Engineer: The target is a DUF892 family protein from Bradyrhizobium, possibly one domain of it: MKDLQKHLKKLRTDAAECKLISDLATDLEKRELFARLTDHLSVLASEVERAISAKVSQHGDGAIKTVARCSRIGSGFTTAALM

The starting nanobody, numbered sequentially: QVQLQESGGGLVQAGGSLRLSCAASGYTFGIKAMGWYRQAPGKEREFVAAILSDGTIYYADSVKGRFTISRDNAKNTVYLQMNSLKPEDTAVYYCAAIAFSYPLRQYWGQGTQVTVSS

This is the structural model for those sequences.
């Protein structure tokens, strides 16, 4: 239960971070990538929120595992992915 | 809904300093990031600085080392300390907040004018 709420907070913060990275980006491809990541993380956050509300989370669902932080992949990913 | 109120803009000579403030009210529980954008006449709005709820900070390259963003969580207020101001910093500065009020939304203040004379 508390684990899903913790993951929800992280998903929302990561979505907000991706939005900021998208707005900061001057490269169109990087901007579009982080805009898509923002959308995907927002959808995932909504799914986790729905699961918490429906009490499905009381089954100890482990499907929500590691979500990579956007800042961890942003600089390296942008350079490598565009090459 | 989130409401944002900016203050602290004005006219300053190059090399001078200003401190902008932005107070958030309303549904502040869902705020995950707050920050500043700016728009100069005839130009597109650009990102300046932001702080996430976990304390992570981002700056645009053009302001790094000169501007400092900070936050007072008790007051739901962010500050932008602007030092070593240049004429090219002249713009309307907008406070922005990113909140999860289902769905993710970005809220904007009314803007405050910063004018840097040479």
């Amino acid at each position: 239960m508390k684990d899903l709420q913790k993951h929800l907070k992280k998903l929302r913060t990561d979505a907000a971070e991706c939005k900021l990275i998208s707005d900061l980006a001057t490269d169109l491809e990087k901007r579009e990538l982080f805009a898509r990541l923002t959308d995907h993380l927002s959808v995932l956050a909504s799914e986790v929120e729905r699961a918490i509300s429906a009490k499905v989370s009381q089954h100890g669902d482990g499907a929500i595992k590691t979500v990579a932080r956007c800042s961890r992949i942003g600089s390296g990913f942008t350079t490598a992915a565009l090459m | 809904q989130v409401q944002l109120q900016e203050s602290g803009g004005g006219l300053v000579q190059a090399g001078g300093s200003l401190r902008l403030s932005c107070a958030a009210s309303g549904y502040t529980f869902g705020i995950k990031a707050m920050g500043w954008y700016r728009q100069a006449p005839g130009k597109e709005r650009e990102f300046v600085a932001a702080i996430l709820s976990d304390g992570t900070i981002y700056y645009a390259d053009s302001v790094k080392g000169r501007f400092t963003i900070s936050r007072d969580n008790a007051k739901n207020t962010v500050y932008l300390q602007m030092n070593s101001l240049k004429p090219e910093d002249t713009a309307v500065y907008y406070c922005a907040a990113i909140a999860f009020s289902y769905p993710l939304r970005q809220y904007w203040g009314q803007g405050t004018q910063v004018t840097v004379s040479s």

Analyst: All structures and effects here are computed by prediction, not measured.

Engineer: Does changing the binder's lysine 32 to aspartate and alanine 50 to valine retain, exceed or fall short of the starting design's predicted binding?

Analyst: It falls far short. Lys32 in CDR1 originally rests against target Arg12, and Ala50 in CDR2 against target Leu20. No reliable pose emerges to show which substitution hurts.

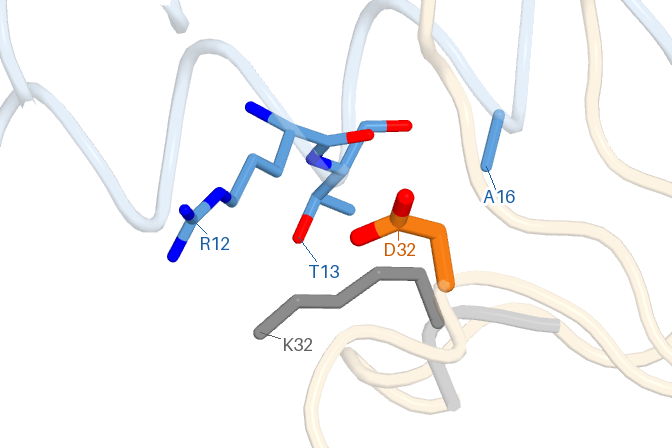
Lysine 32 to aspartate, overlaid on the parent's pose near Arg12 and Ala16, with the old side chain gray, the new orange and target residues blue. Throughout, dashed lines are the polar contacts of just the one model drawn; the discussion ignores those that don't recur across predictions.

Engineer: Which way does binding move with tyrosine 58 to valine and tyrosine 102 to leucine?

Analyst: Sharply downward in the prediction, with no dependable pose. Tyr58 in CDR2 hydrogen-bonds to target Glu17, which valine's side chain cannot do. Tyr102 in CDR3 touches target Ser46, so either change could matter.

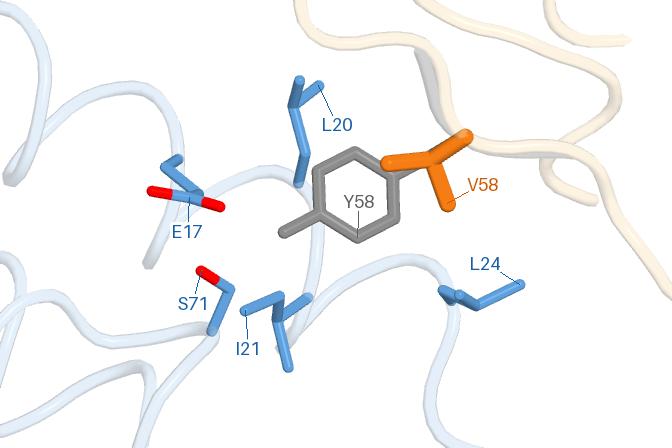
Tyrosine 58 to valine, overlaid on the parent's pose near Glu17 and Ile21.

Engineer: What happens with lysine 32 to leucine and isoleucine 98 to leucine?

Analyst: Predicted binding improves, making this the parent. Leu32 keeps target Arg12 and adds Ala16, while Leu98 in CDR3 keeps Ala16 and Lys19 but loses Leu20. Removing a positive charge beside Arg12 may help, though neither substitution is isolated.

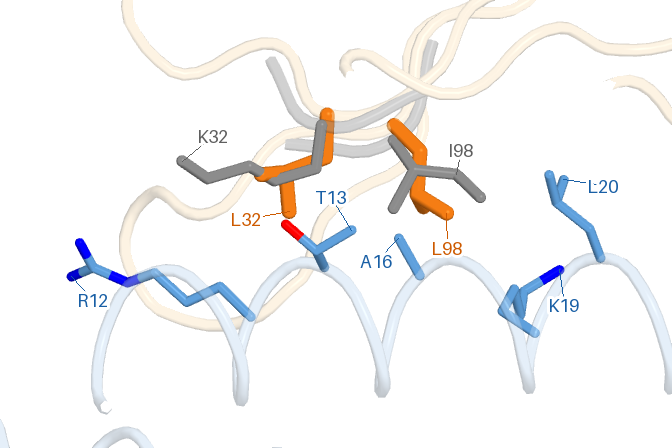
Leucines replacing Lys32 and Ile98, near Arg12, Ala16 and Lys19.

Engineer: How do leucine 52 to lysine and tyrosine 58 to lysine compare with that parent?

Analyst: Predicted binding falls far short, and the pose is uncertain. In the parent, Leu52 in CDR2 covers target Ala16, Glu17 and Leu20, while Tyr58 also reaches Ile21 and Leu24. Despite Glu17, this largely nonpolar surface probably suits two charges poorly.

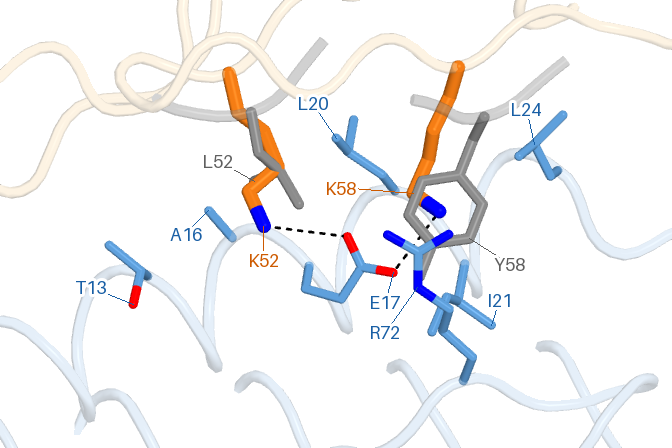
Lysines replacing Leu52 and Tyr58, near Glu17, Leu20 and Ile21.

Engineer: Which direction for alanine 99 to valine and phenylalanine 100 to tryptophan?

Analyst: Upward, by prediction, and both carry forward. In CDR3, Trp100 keeps phenylalanine's contacts with target Arg12, Ser42 and Ala45, and its ring NH adds a hydrogen bond to Glu49. Binder Tyr102 gains Ser42 and Val43. Neither residue at 99 makes steady contact, so tryptophan seems the likelier contributor.

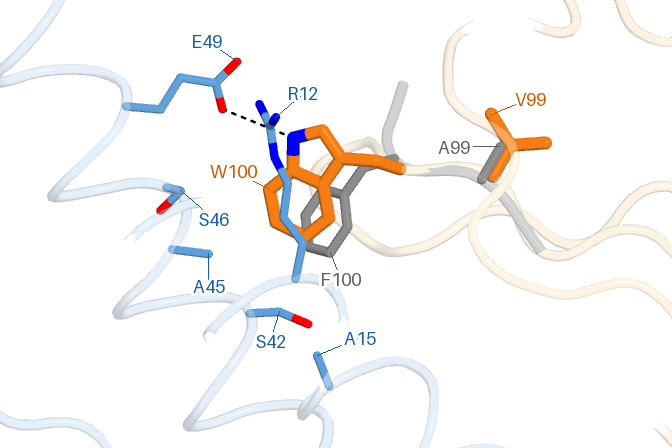
Phenylalanine 100 to tryptophan and alanine 99 to valine, near Arg12, Ser42 and Glu49.

Engineer: What if we take alanine 33 to tryptophan, tryptophan 100 to asparagine, tyrosine 102 to phenylalanine and leucine 104 to tryptophan?

Analyst: Predicted binding gets much weaker, without a credible pose. Asparagine gives up Trp100's broad ring. Tryptophans may also crowd the spots where Ala33 in CDR1 grazes target Leu20 and Leu104 in CDR3 meets Ala15.

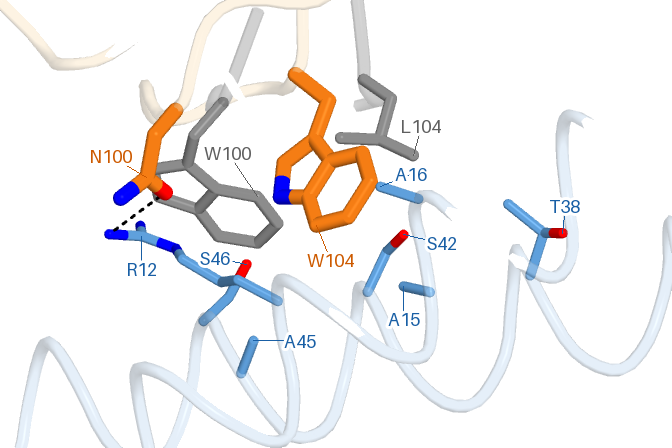
Leucine 104 to tryptophan and tryptophan 100 to asparagine, near Arg12, Ala15 and Ser42.

Engineer: Do leucine 32 to arginine, leucine 52 to phenylalanine, serine 53 to alanine and tyrosine 102 to leucine match the parent?

Analyst: They fall far short in the prediction. Arg32 only skims target Arg12 and Ala16, perhaps through charge repulsion. Phe52 adds Thr13, but position 53 in CDR2 loses its faint touch there. Leu102 trades Ser42 and Val43 for Glu49, and binder Tyr58 loses Ile21.

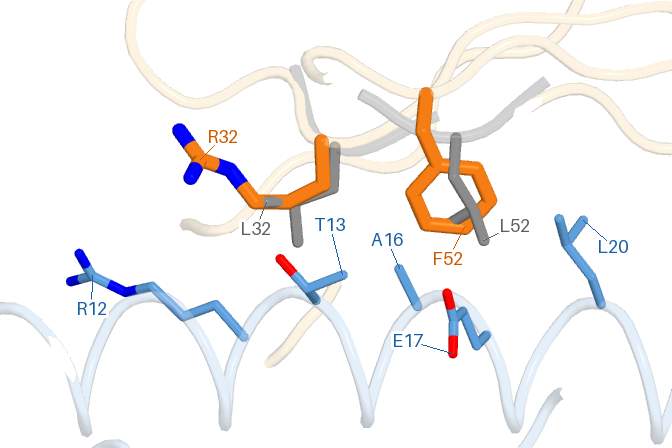
Leucine 52 to phenylalanine and leucine 32 to arginine, near Arg12, Thr13 and Ala16.

Engineer: Which way with serine 53 to valine, tyrosine 58 to histidine, tyrosine 102 to glycine and proline 103 to glycine?

Analyst: Predicted binding rises, giving a new parent. His58 preserves the hydrogen bond to target Glu17 and the packing against Ile21 and Leu24. Val53 just brushes Thr13. Neither glycine makes steady contact, so Tyr102's packing proves dispensable here. Framework Phe47 and Leu98 gain target Leu20, and Leu104 gains Ala16, perhaps because a more flexible CDR3 settles better.

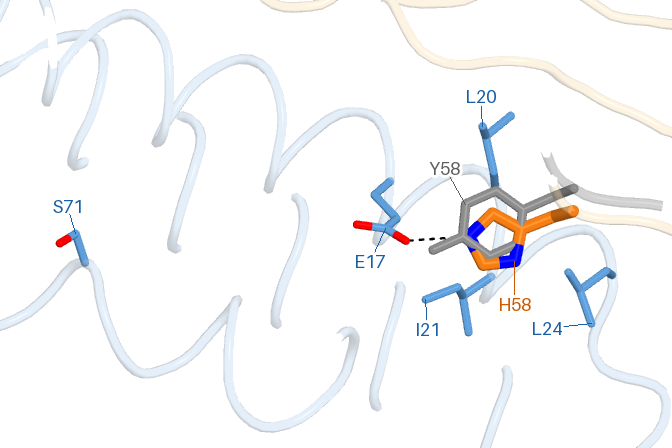
Tyrosine 58 to histidine, near Glu17, Ile21 and Leu24.

Engineer: What happens with valine 53 to leucine, histidine 58 to lysine, leucine 98 to tryptophan and tryptophan 100 to serine?

Analyst: Modelled binding weakens greatly, and no pose is trustworthy. The hydrogen-bonding rings facing target Glu17 and Glu49 both disappear, and tryptophan may be too bulky where Leu98 meets Ala16, Lys19 and Leu20.

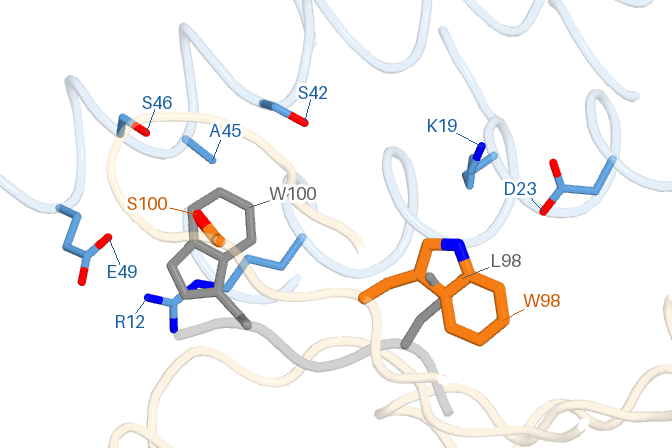
Tryptophan 100 to serine and leucine 98 to tryptophan, near Lys19, Ser42 and Glu49.

Engineer: Where do alanine 33 to leucine and tryptophan 100 to phenylalanine stand against the parent?

Analyst: Far below it in predicted binding. Phe100 loses target Ser42 and the Glu49 hydrogen bond. Leu33 presses on Ala16 and Leu20, but binder Leu52 loses Ala16 and His58 stops packing against Glu17 and Ile21, suggesting that the added bulk displaces neighbours.

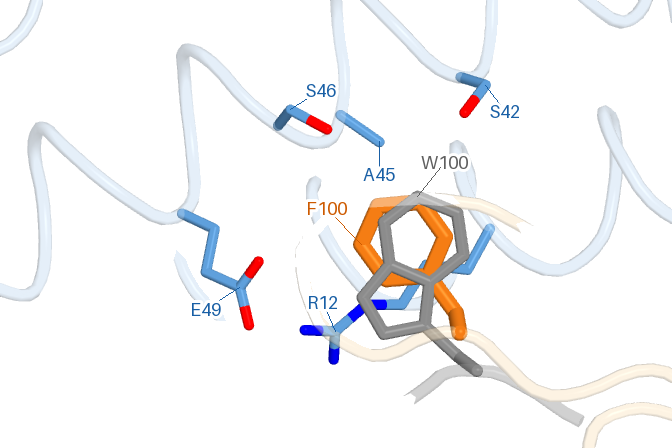
Tryptophan 100 to phenylalanine, near Arg12, Ser42 and Glu49.

Engineer: Which direction for alanine 50 to serine, aspartate 54 to glutamate, threonine 56 to leucine and leucine 98 to tyrosine?

Analyst: Downward, the prediction says. Tyr98 gains a hydrogen bond to target Asp23 but loses Ala16. In CDR2, Ser50 keeps Leu20, Glu54 still grazes Thr13, and Leu56 now packs against Glu17. His58 loses its hydrogen bond to that glutamate, and other packing thins, which may outweigh the gains.

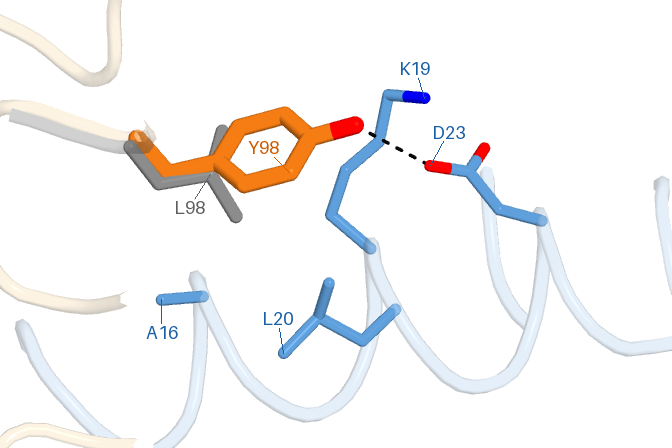
Leucine 98 to tyrosine, near Ala16, Leu20 and Asp23.

Engineer: What about valine 53 to tyrosine, histidine 58 to threonine, tryptophan 100 to lysine and leucine 104 to asparagine?

Analyst: Expected binding gets far weaker, with no convincing pose. Threonine probably cannot span target Glu17, Ile21 and Leu24 as His58 does. Lysine lacks Trp100's flat face, and asparagine puts a polar group where Leu104 meets Ala16.

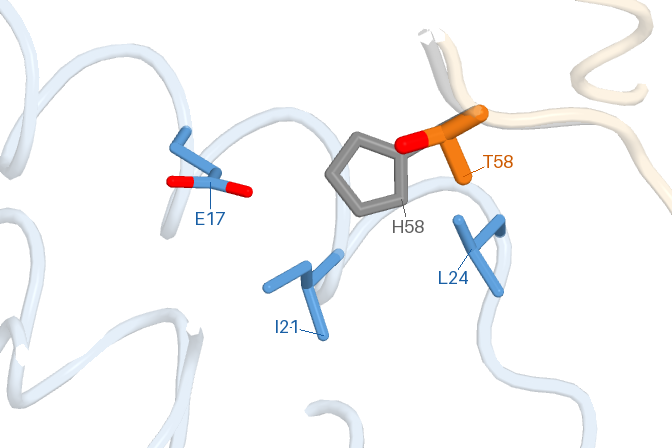
Histidine 58 to threonine, overlaid on the parent's pose near Glu17, Ile21 and Leu24.

Engineer: Do alanine 33 to valine and leucine 52 to tyrosine preserve binding?

Analyst: They fall well short in the prediction, leaving the pose unresolved. Both enlarge side chains beside target Leu20, which Ala33 grazes and Leu52 covers, so crowding is plausible.

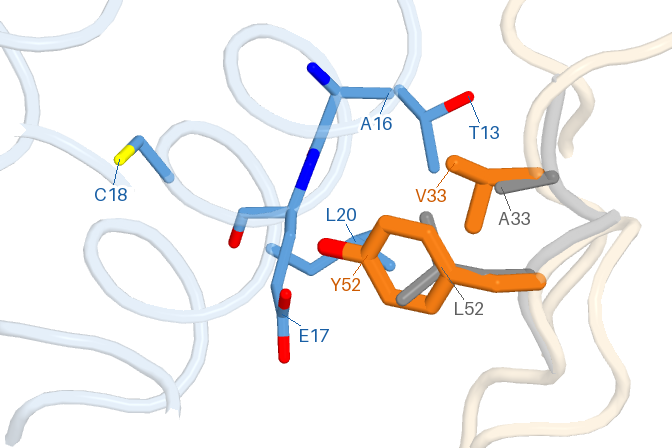
Leucine 52 to tyrosine and alanine 33 to valine, overlaid on the parent's pose near Ala16 and Leu20.

Engineer: Which way with leucine 52 to threonine, valine 53 to leucine, aspartate 54 to glutamate and leucine 98 to lysine?

Analyst: Steeply down, as modelled. Lys98 keeps leucine's contacts and adds a salt bridge to target Asp23, while Glu54 packs against Thr13 and Leu53 stays peripheral. However, the shorter Thr52 loses Ala16 and hardly reaches Glu17 or Leu20. Binder Phe47 also loses Leu20, and Gln106 its hydrogen bond to Lys19. The salt bridge apparently cannot compensate.

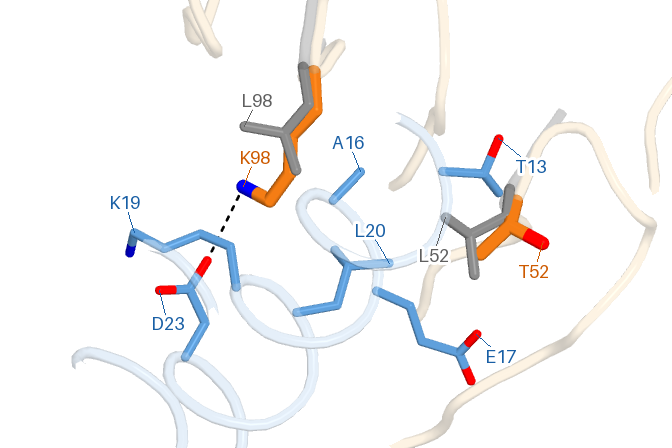
Leucine 98 to lysine and leucine 52 to threonine, near Glu17, Leu20 and Asp23.

Engineer: What happens with leucine 32 to methionine and valine 53 to threonine?

Analyst: Predicted binding weakens. Met32 meets target Arg12 and Ala16 as leucine does, and Thr53 brushes Thr13 as valine does, so the contacts don't explain the drop.

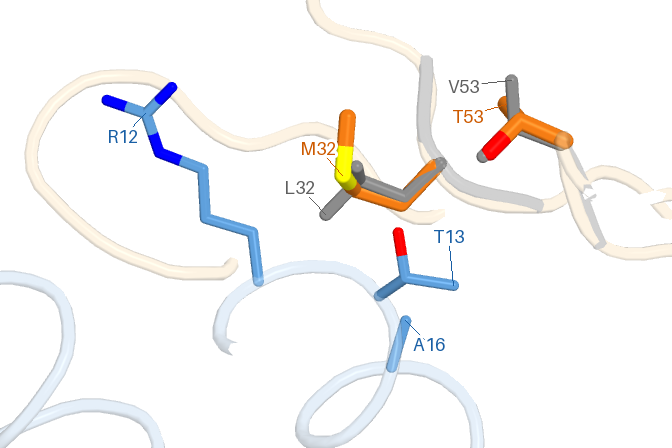
Leucine 32 to methionine and valine 53 to threonine, near Arg12, Thr13 and Ala16.

Engineer: How do leucine 32 to glutamine and valine 53 to threonine compare with the parent?

Analyst: They roughly retain its predicted binding, and the parent stays. Gln32 keeps target Arg12 and Ala16 and hydrogen-bonds to Thr13, including its backbone. This design differs from the methionine one only at 32, so glutamine does better there, plausibly through those bonds.

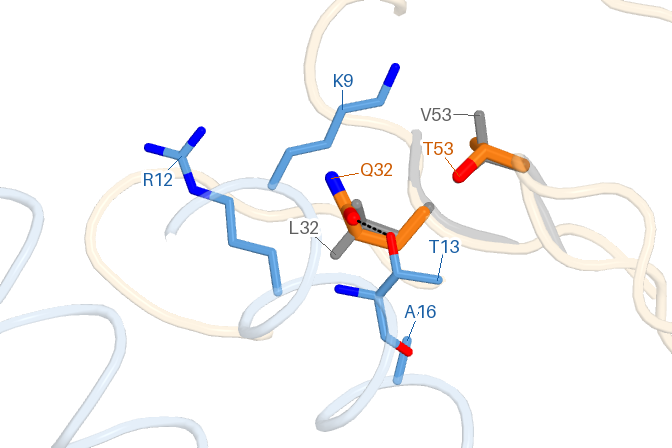
Leucine 32 to glutamine and valine 53 to threonine, near Arg12, Thr13 and Ala16.

Engineer: Which direction for alanine 50 to isoleucine, aspartate 54 to proline, leucine 98 to isoleucine and tryptophan 100 to threonine?

Analyst: Far downward in the prediction, with no reliable pose. Ile50 may crowd target Leu20, proline constrains CDR2, and threonine cannot replace Trp100's reach from Arg12 to Glu49. Their separate effects are unknown.

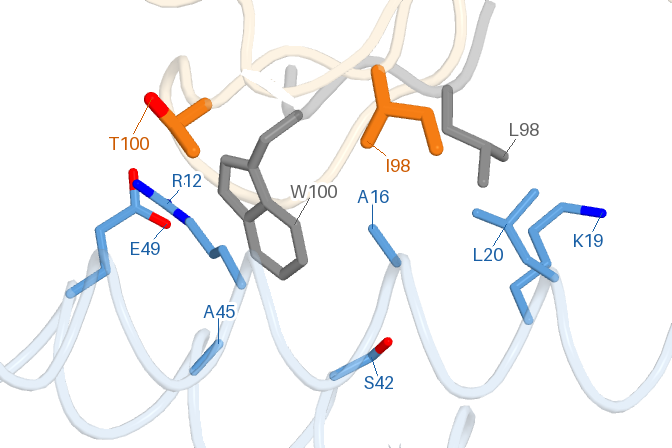
Tryptophan 100 to threonine and leucine 98 to isoleucine, near Arg12, Leu20 and Glu49.

Engineer: Which design is best overall?

Analyst: The parent carrying Leu32, Val53, His58, Leu98, Val99, Trp100, Gly102 and Gly103. It has a confident modelled interface and far better predicted binding than the start: QVQLQESGGGLVQAGGSLRLSCAASGYTFGILAMGWYRQAPGKEREFVAAILVDGTIHYADSVKGRFTISRDNAKNTVYLQMNSLKPEDTAVYYCAALVWSGGLRQYWGQGTQVTVSS

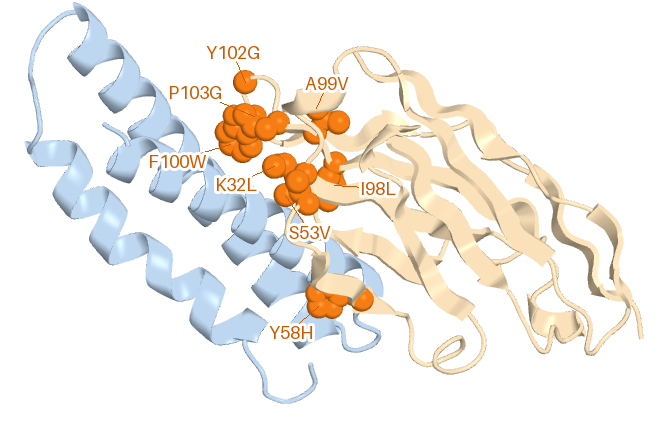
The final complex, with the target pale blue, the binder pale orange and changed side chains as orange spheres.

Engineer: What does this target want from a binder?

Analyst: The predictions favor nonpolar cover over its helical Ala16, Leu20, Ile21 and Leu24, supplied by binder Phe47, Ala50, Leucines 52, 98 and 104, and the ring at 58. That ring, histidine or tyrosine, also hydrogen-bonds to target Glu17. Tryptophan at 100 spans target Arg12, Ser42 and Ala45 and bonds to Glu49, while uncharged leucine or glutamine at 32 suits Arg12 and Ala16. Binder Tyr37 and Gln106 add hydrogen bonds to target Asp23 and Lys19.

The predictions disfavor enlarging binder positions 33 or 50, replacing Leu52, removing the rings at 58 or 100, charging position 32, and gaining a bond to Asp23 at the expense of existing contacts. These preferences are inferences, since every design combines substitutions.